# Nanobody replacements against an AraC effector-binding domain-containing protein

Target, the AraC effector-binding domain-containing protein from Bowmanella (possibly a single domain of it): MNIVTQSEILLIGIEVNAPWQALSSQIPDAWQHLYHQLDHLDPSGDPILVEASLSCQQGIYRQLVSCQVTSSIPVPEGLTAIRIPPASYLHHTHEGQVSQIIETFGDMLQWAAEEHIPISDLKLDFGYTQTKDEQSHELLIALQPPPQWQRC

Starting nanobody, numbered sequentially along the chain: QVQLVESGGGLVQAGGSLRLSCAASGFTLSNYVMWWYRQAPGKEREWVAAIDNIIGAIWYADSVKGRFTISRDNAKNTVYLQMNSLKPEDTAVYYCNVLNISTGKKIDNYWGQGTQVTVSA

Folding the sequences together gives this model.
Amino acid sequence: MNIVTQSEILLIGIEVNAPWQALSSQIPDAWQHLYHQLDHLDPSGDPILVEASLSCQQGIYRQLVSCQVTSSIPVPEGLTAIRIPPASYLHHTHEGQVSQIIETFGDMLQWAAEEHIPISDLKLDFGYTQTKDEQSHELLIALQPPPQWQRC
Amino acid sequence: QVQLVESGGGLVQAGGSLRLSCAASGFTLSNYVMWWYRQAPGKEREWVAAIDNIIGAIWYADSVKGRFTISRDNAKNTVYLQMNSLKPEDTAVYYCNVLNISTGKKIDNYWGQGTQVTVSA
Repeated sequence: MNIVTQSEILLIGIEVNAPWQALSSQIPDAWQHLYHQLDHLDPSGDPILVEASLSCQQGIYRQLVSCQVTSSIPVPEGLTAIRIPPASYLHHTHEGQVSQIIETFGDMLQWAAEEHIPISDLKLDFGYTQTKDEQSHELLIALQPPPQWQRC
Repeated sequence: QVQLVESGGGLVQAGGSLRLSCAASGFTLSNYVMWWYRQAPGKEREWVAAIDNIIGAIWYADSVKGRFTISRDNAKNTVYLQMNSLKPEDTAVYYCNVLNISTGKKIDNYWGQGTQVTVSA
């Protein structure tokens, strides 16, 4: 566990707002839809893919499956663009299966609670690949207060 | 040894002002995040102001925005909370919390013992 800083993060992707039980089907579908759009979002062919958990209110999770972009671009129809201002994050590298990432986030939450470190609800997961051959994910939990992200 | 000590609390009439101090000893305030929290009886602890010295940012809770000002004096290893236009609902124990990032990225987290602020009608 360590603290890292991030400058402004620009994400373009597909927003999913759902209760926990529905995420297991809606998130994979959102990734498939995003993959069909990647040539428009990242012409370099090496996209930075991010799943963001932006908030959880009354059991409804606001998720974004996304590509990080370096500058504002026209937002394709059906996609959402967000800006996350600079912030500090609790960081941990997840090594293992993607299905285990939620357990790693749970371990980070438990560790922060035991250490009395103020964290927020905003989480970022970097390291997805189209070929699903990634070796690790960089997991970030924003410190309190959560960065005030905005739709662009 | 590392220590955080809050001071500057007391009894004040509504509309009055207080300045809280959080003095750190045993480390230098350079790569830190620092929060002011408060806790009223029977309520959960809530943050009211934060300073992230790593990214150079300051935040206020909506309930105190425009009335409270966080600042620091690096030469004194001290962070301040200037509280103006105080209201009875500001009555609480105020806590300083510092997250320290040492060489080798070790995280050290410290809480002060708190200072009482009481605002009378």

All structures here are computed rather than measured, so read every effect on binding as a prediction.

## N109R

With N109R in the binder's CDR3, predicted affinity falls sharply. N109 hydrogen-bonds to the backbone of target E115 and H116 and rests against I117, whereas the arginine candidate has no reliable pose. A short amide suits bonding to nearby backbone, and arginine is probably too long to reproduce that geometry. The starting design remains the running best.

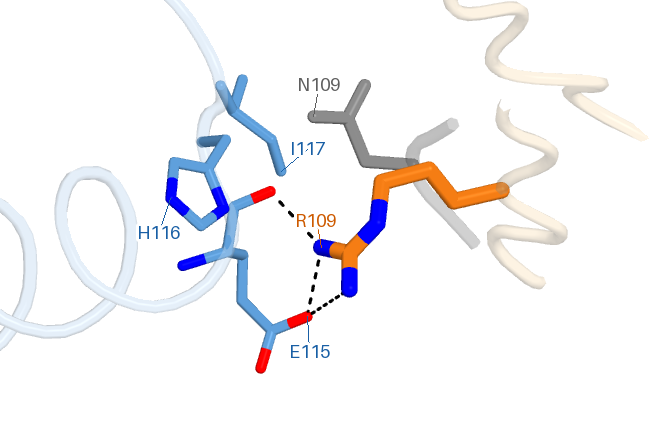
N109R beside target E115, H116 and I117, with the old side chain gray, the new one orange and target residues blue. Dashes in these pictures mark polar contacts in a single prediction; only those that persist from model to model count as bonds in the text.

## D52G

The CDR2 replacement D52G makes a far poorer predicted binder. The aspartate forms a hydrogen bond with S88, on a target strand. Glycine has no side chain to offer, and the candidate cannot be placed with confidence. Losing the bond is a plausible cause, though a looser loop could contribute. D52 stays.

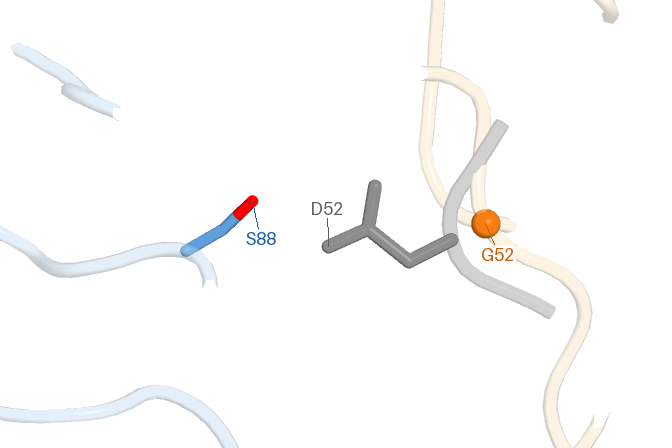
D52G near target S88, with the variant laid onto the earlier design's pose.

## I55T

I55T, also in CDR2, underperforms badly in silico and is dropped. Isoleucine lies against target T5, P86 and A87, while threonine leaves the complex without a dependable arrangement. Both side chains are beta-branched, but threonine is smaller and carries a hydroxyl, which suggests that this patch favors nonpolar bulk.

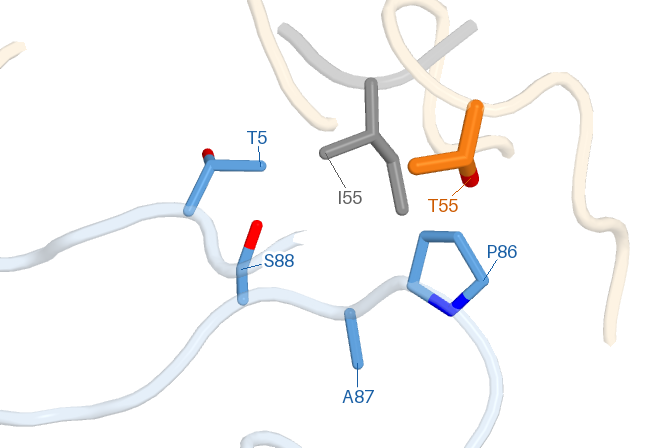
I55T with target T5, P86, A87 and S88.

## I107V

The modelled interaction gets weaker with I107V in CDR3. Isoleucine touches target M1, N2 and I3, along with the target's helical W111. Valine, one carbon smaller, retains only I3. The reduced contact likely accounts for the decline, and the starting design is still the running best.

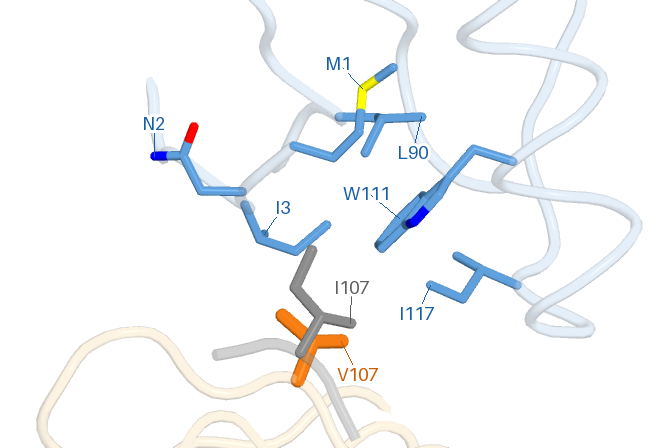
I107V among target M1, N2, I3, L90, W111 and I117.

## K105G

Predicted affinity rises with K105G in CDR3. The lysine leans on target N2, and the glycine makes no persistent contact, so the contacts do not explain the gain. Glycine may let the loop adopt a more comfortable backbone shape, or the long, charged lysine may cost more than it contributes. This candidate becomes the running best, and K105G is carried forward.

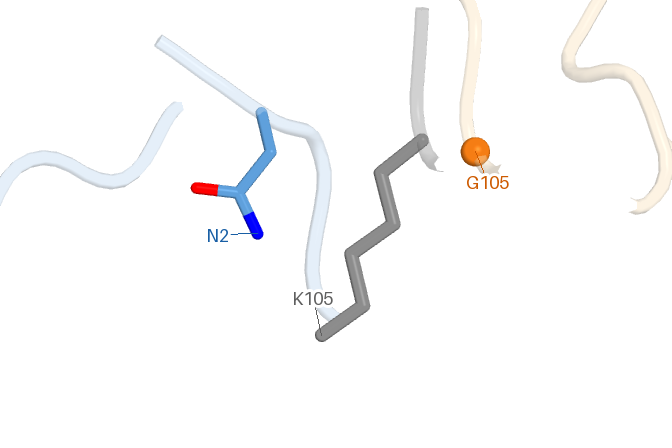
K105G next to target N2.

## D52R

D52R in CDR2 greatly weakens the modelled interaction and is discarded. The aspartate's hydrogen bond to target S88 gives way to a complex with no trustworthy pose. Arginine can form hydrogen bonds too, but it is longer and oppositely charged. Together with D52G, this suggests that the position needs a short polar group suited to S88.

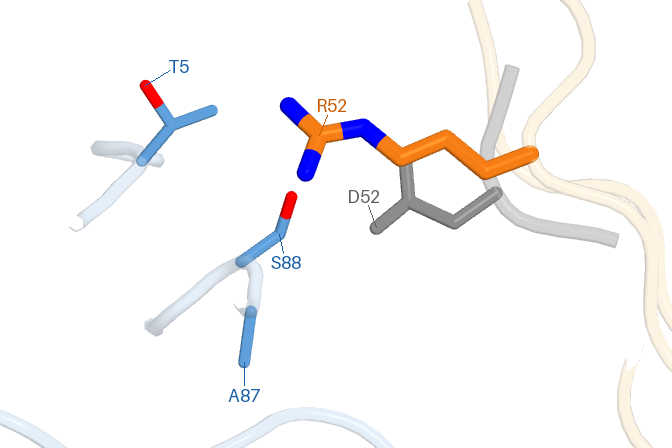
D52R near target T5, A87 and S88, with the variant laid onto the earlier design's pose.

## A50Q

A50Q in CDR2 leaves predicted affinity essentially unchanged. Alanine only grazes target P145, while glutamine sits against it and hydrogen-bonds to the backbone of Q144. The extra contact brings no clear benefit, perhaps because immobilizing a flexible polar side chain and stripping away its water offsets the gain. The running best keeps A50.

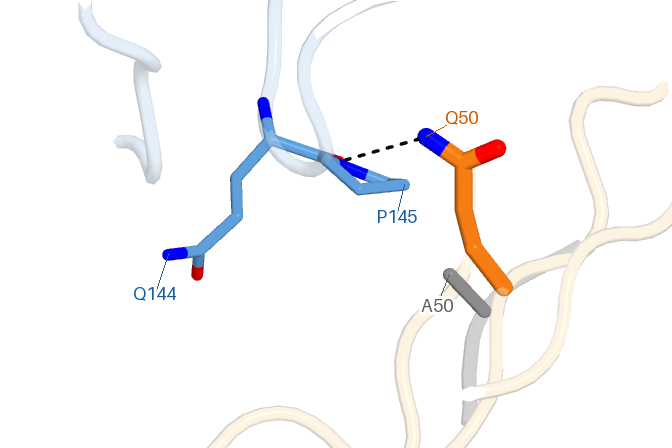
A50Q beside target Q144 and P145.

## V33H

In CDR1, V33H yields a much poorer predicted binder. Valine makes a nonpolar contact with L143, in a target loop, and the histidine candidate finds no convincing binding position. A larger, more polar ring probably fits badly where a compact aliphatic group meets leucine. V33 is retained.

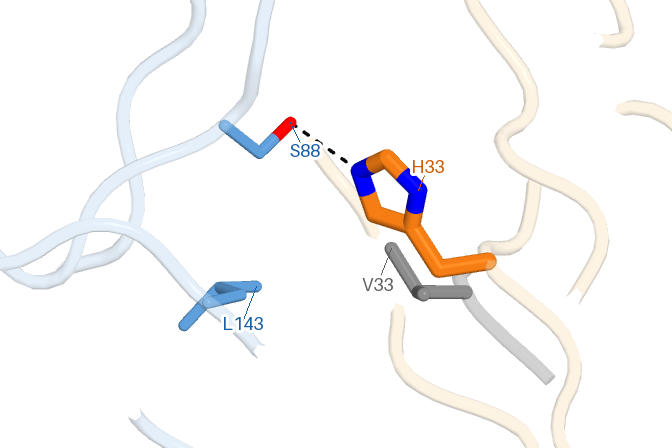
V33H with target S88 and L143.

## I101S

The CDR3 candidate I101S underperforms the running best in silico. Isoleucine nestles against target I3, which serine only brushes. Binder I107 picks up a contact with target M1, but that evidently does not compensate. The likely cost is the loss of hydrophobic cover over I3, and the replacement is set aside.

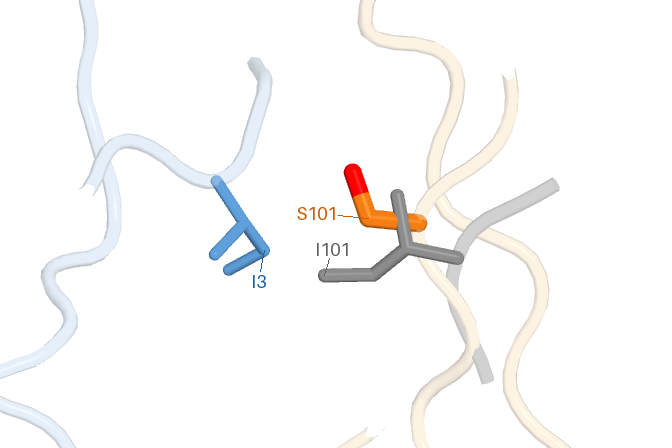
I101S next to target I3.

## V33R

Predicted affinity falls steeply with V33R in CDR1. Valine's contact with target L143 is exchanged for an unresolved binding mode. Arginine, like histidine, is bigger and more polar than valine, so both results point to a small hydrophobic site without separating size from polarity. The running best is unchanged.

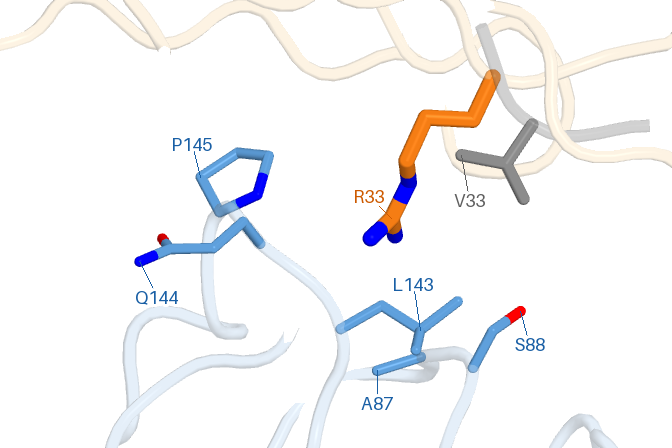
V33R among target A87, S88, L143, Q144 and P145.

## I107D

With I107D in CDR3, the modelled interaction gets much weaker. In the running best, which carries G105, I107 contacts target N2 and I3. Aspartate still touches I3 and adds a hydrogen bond to its backbone, while binder I55 gains contact with target P86. Placing a carboxylate in largely nonpolar surroundings probably costs more than these additions return. The replacement is not kept.

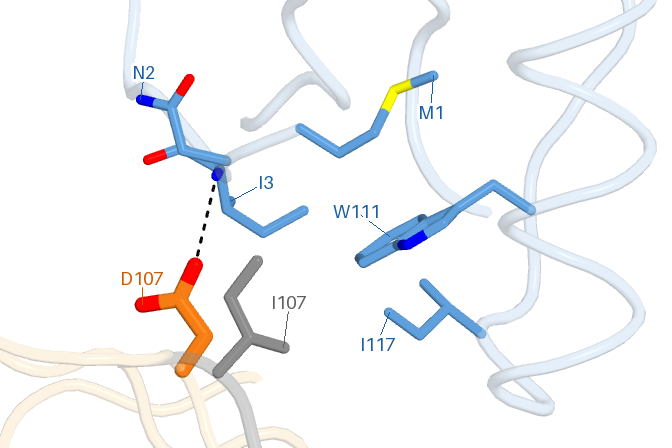
I107D among target M1, N2, I3, W111 and I117.

## I107K

I107K also produces a far poorer predicted binder and is left behind. Where isoleucine meets target N2 and I3, lysine gives no credible docked structure. Target E114 and E115 are in the neighborhood, yet a positive charge brings no benefit. Since both signs of charge fare badly, this CDR3 position appears to prefer an uncharged side chain.

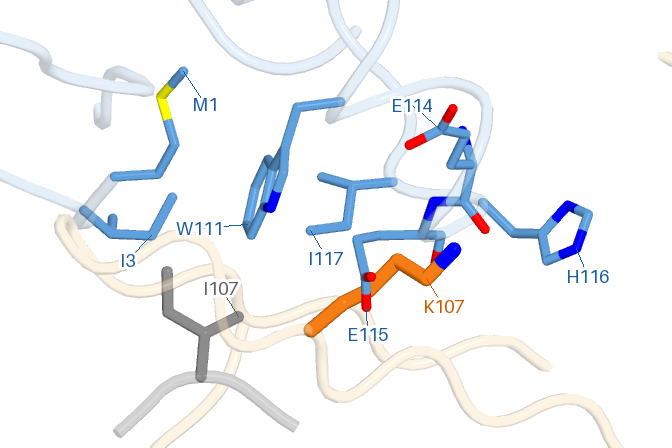
I107K near target M1, I3, W111 and E114 through I117, with the variant laid onto the earlier design's pose.

## N97A

N97A in CDR3 underperforms by a wide margin in silico. The asparagine rests against target P118, and with alanine the nanobody's placement becomes uncertain. That modest contact hardly explains so large a loss. Asparagine may fill space beside the proline or support the base of CDR3. N97 stays.

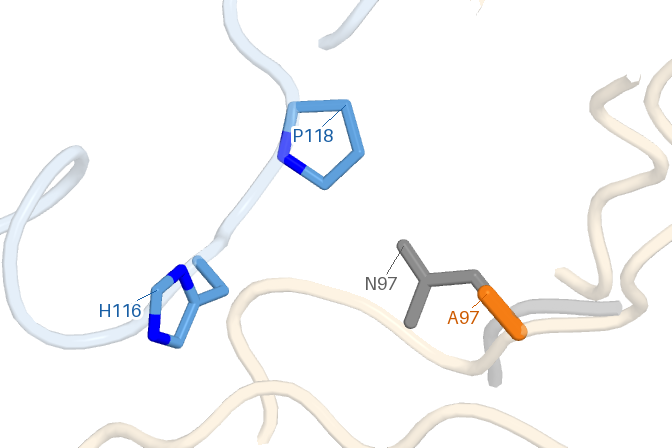
N97A near target H116 and P118, with the variant laid onto the earlier design's pose.

## I107P

The modelled interaction gets stronger with I107P in CDR3. Isoleucine touches target N2 and I3, whereas proline contacts target I3 and W111. The neighboring backbone also engages: binder G104 hydrogen-bonds through its backbone to target N2, and binder G105 forms a backbone-to-backbone hydrogen bond with target I3.

Proline is nonpolar and restricts the chain, so it may hold the loop in register with the target's N-terminal strand. Valine is similar in size but lowered predicted affinity in the starting design, which hints that shape matters here. Proline is tested only alongside G105, so it may depend on that glycine. The running best now carries K105G/I107P.

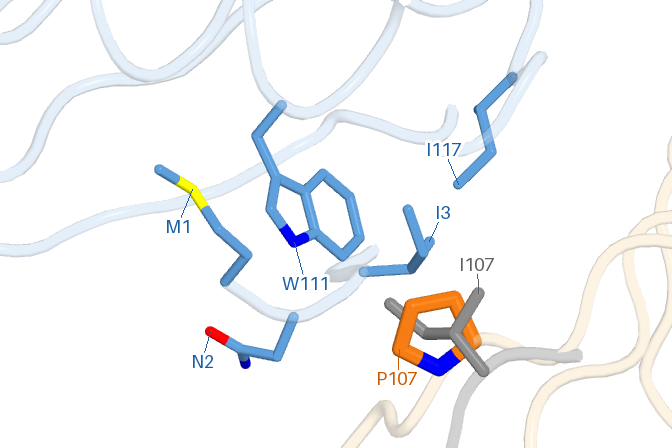
I107P among target M1, N2, I3, W111 and I117.

## G104L

G104L in CDR3 causes a large fall in predicted affinity. The glycine's backbone hydrogen bond to target N2 disappears, and leucine makes no lasting contact of its own. Binder P107 gains contact with target I117, but this does not make up the loss. Leucine probably disfavors a backbone conformation that glycine readily allows, so G104 is retained.

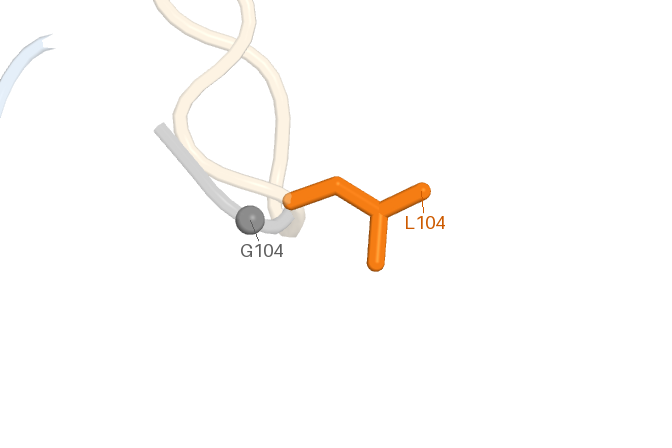
G104L, with no target residue close enough to be drawn.

## What the predictions favor

The best design overall is K105G/I107P, a better predicted binder than the start, with a confidently modelled interface.

Final sequence: QVQLVESGGGLVQAGGSLRLSCAASGFTLSNYVMWWYRQAPGKEREWVAAIDNIIGAIWYADSVKGRFTISRDNAKNTVYLQMNSLKPEDTAVYYCNVLNISTGGKPDNYWGQGTQVTVSA

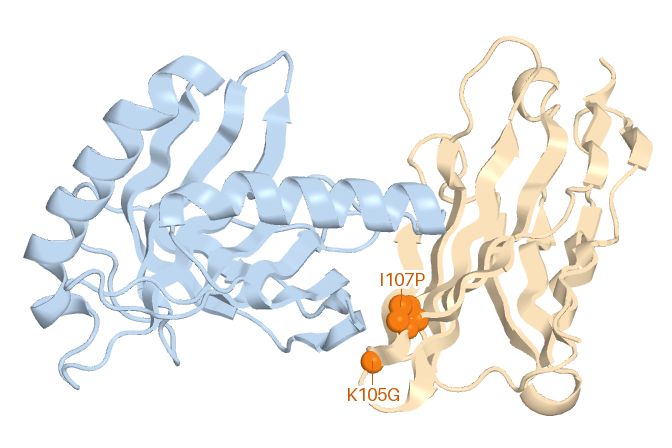
The whole final complex, with the target pale blue, the binder pale orange and the side chains that differ from the start as orange spheres.

At the target's N-terminal strand, the predictions favor close backbone pairing and nonpolar cover. Binder G104 and G105 supply backbone hydrogen bonds to target N2 and I3. Binder L99, I101 and P107 gather around I3, with the proline also meeting target W111.

Elsewhere, the models favor compact V33 against target L143 and hydrophobic I55 against target T5, P86 and A87. Short polar side chains suit the remaining tested anchors: D52 for target S88, N109 for the backbone of target E115 and H116, and N97 beside target P118.

The binder's aromatic residues complete the interface. W35, Y37, W47 and W59 cover target P118 and L143 through P145 between them, and the binder's own W111 meets target H116. None of these is varied, so their individual importance is untested.

The predictions argue against charge at binder position 107, large polar residues at 33, arginine at 52 or 109, leucine at 104, and trimming the side chains at 52, 55, 97 or 101. An added hydrogen bond is not enough by itself, as A50Q and I107D show. It appears to help when the loop shape and surrounding chemistry also fit.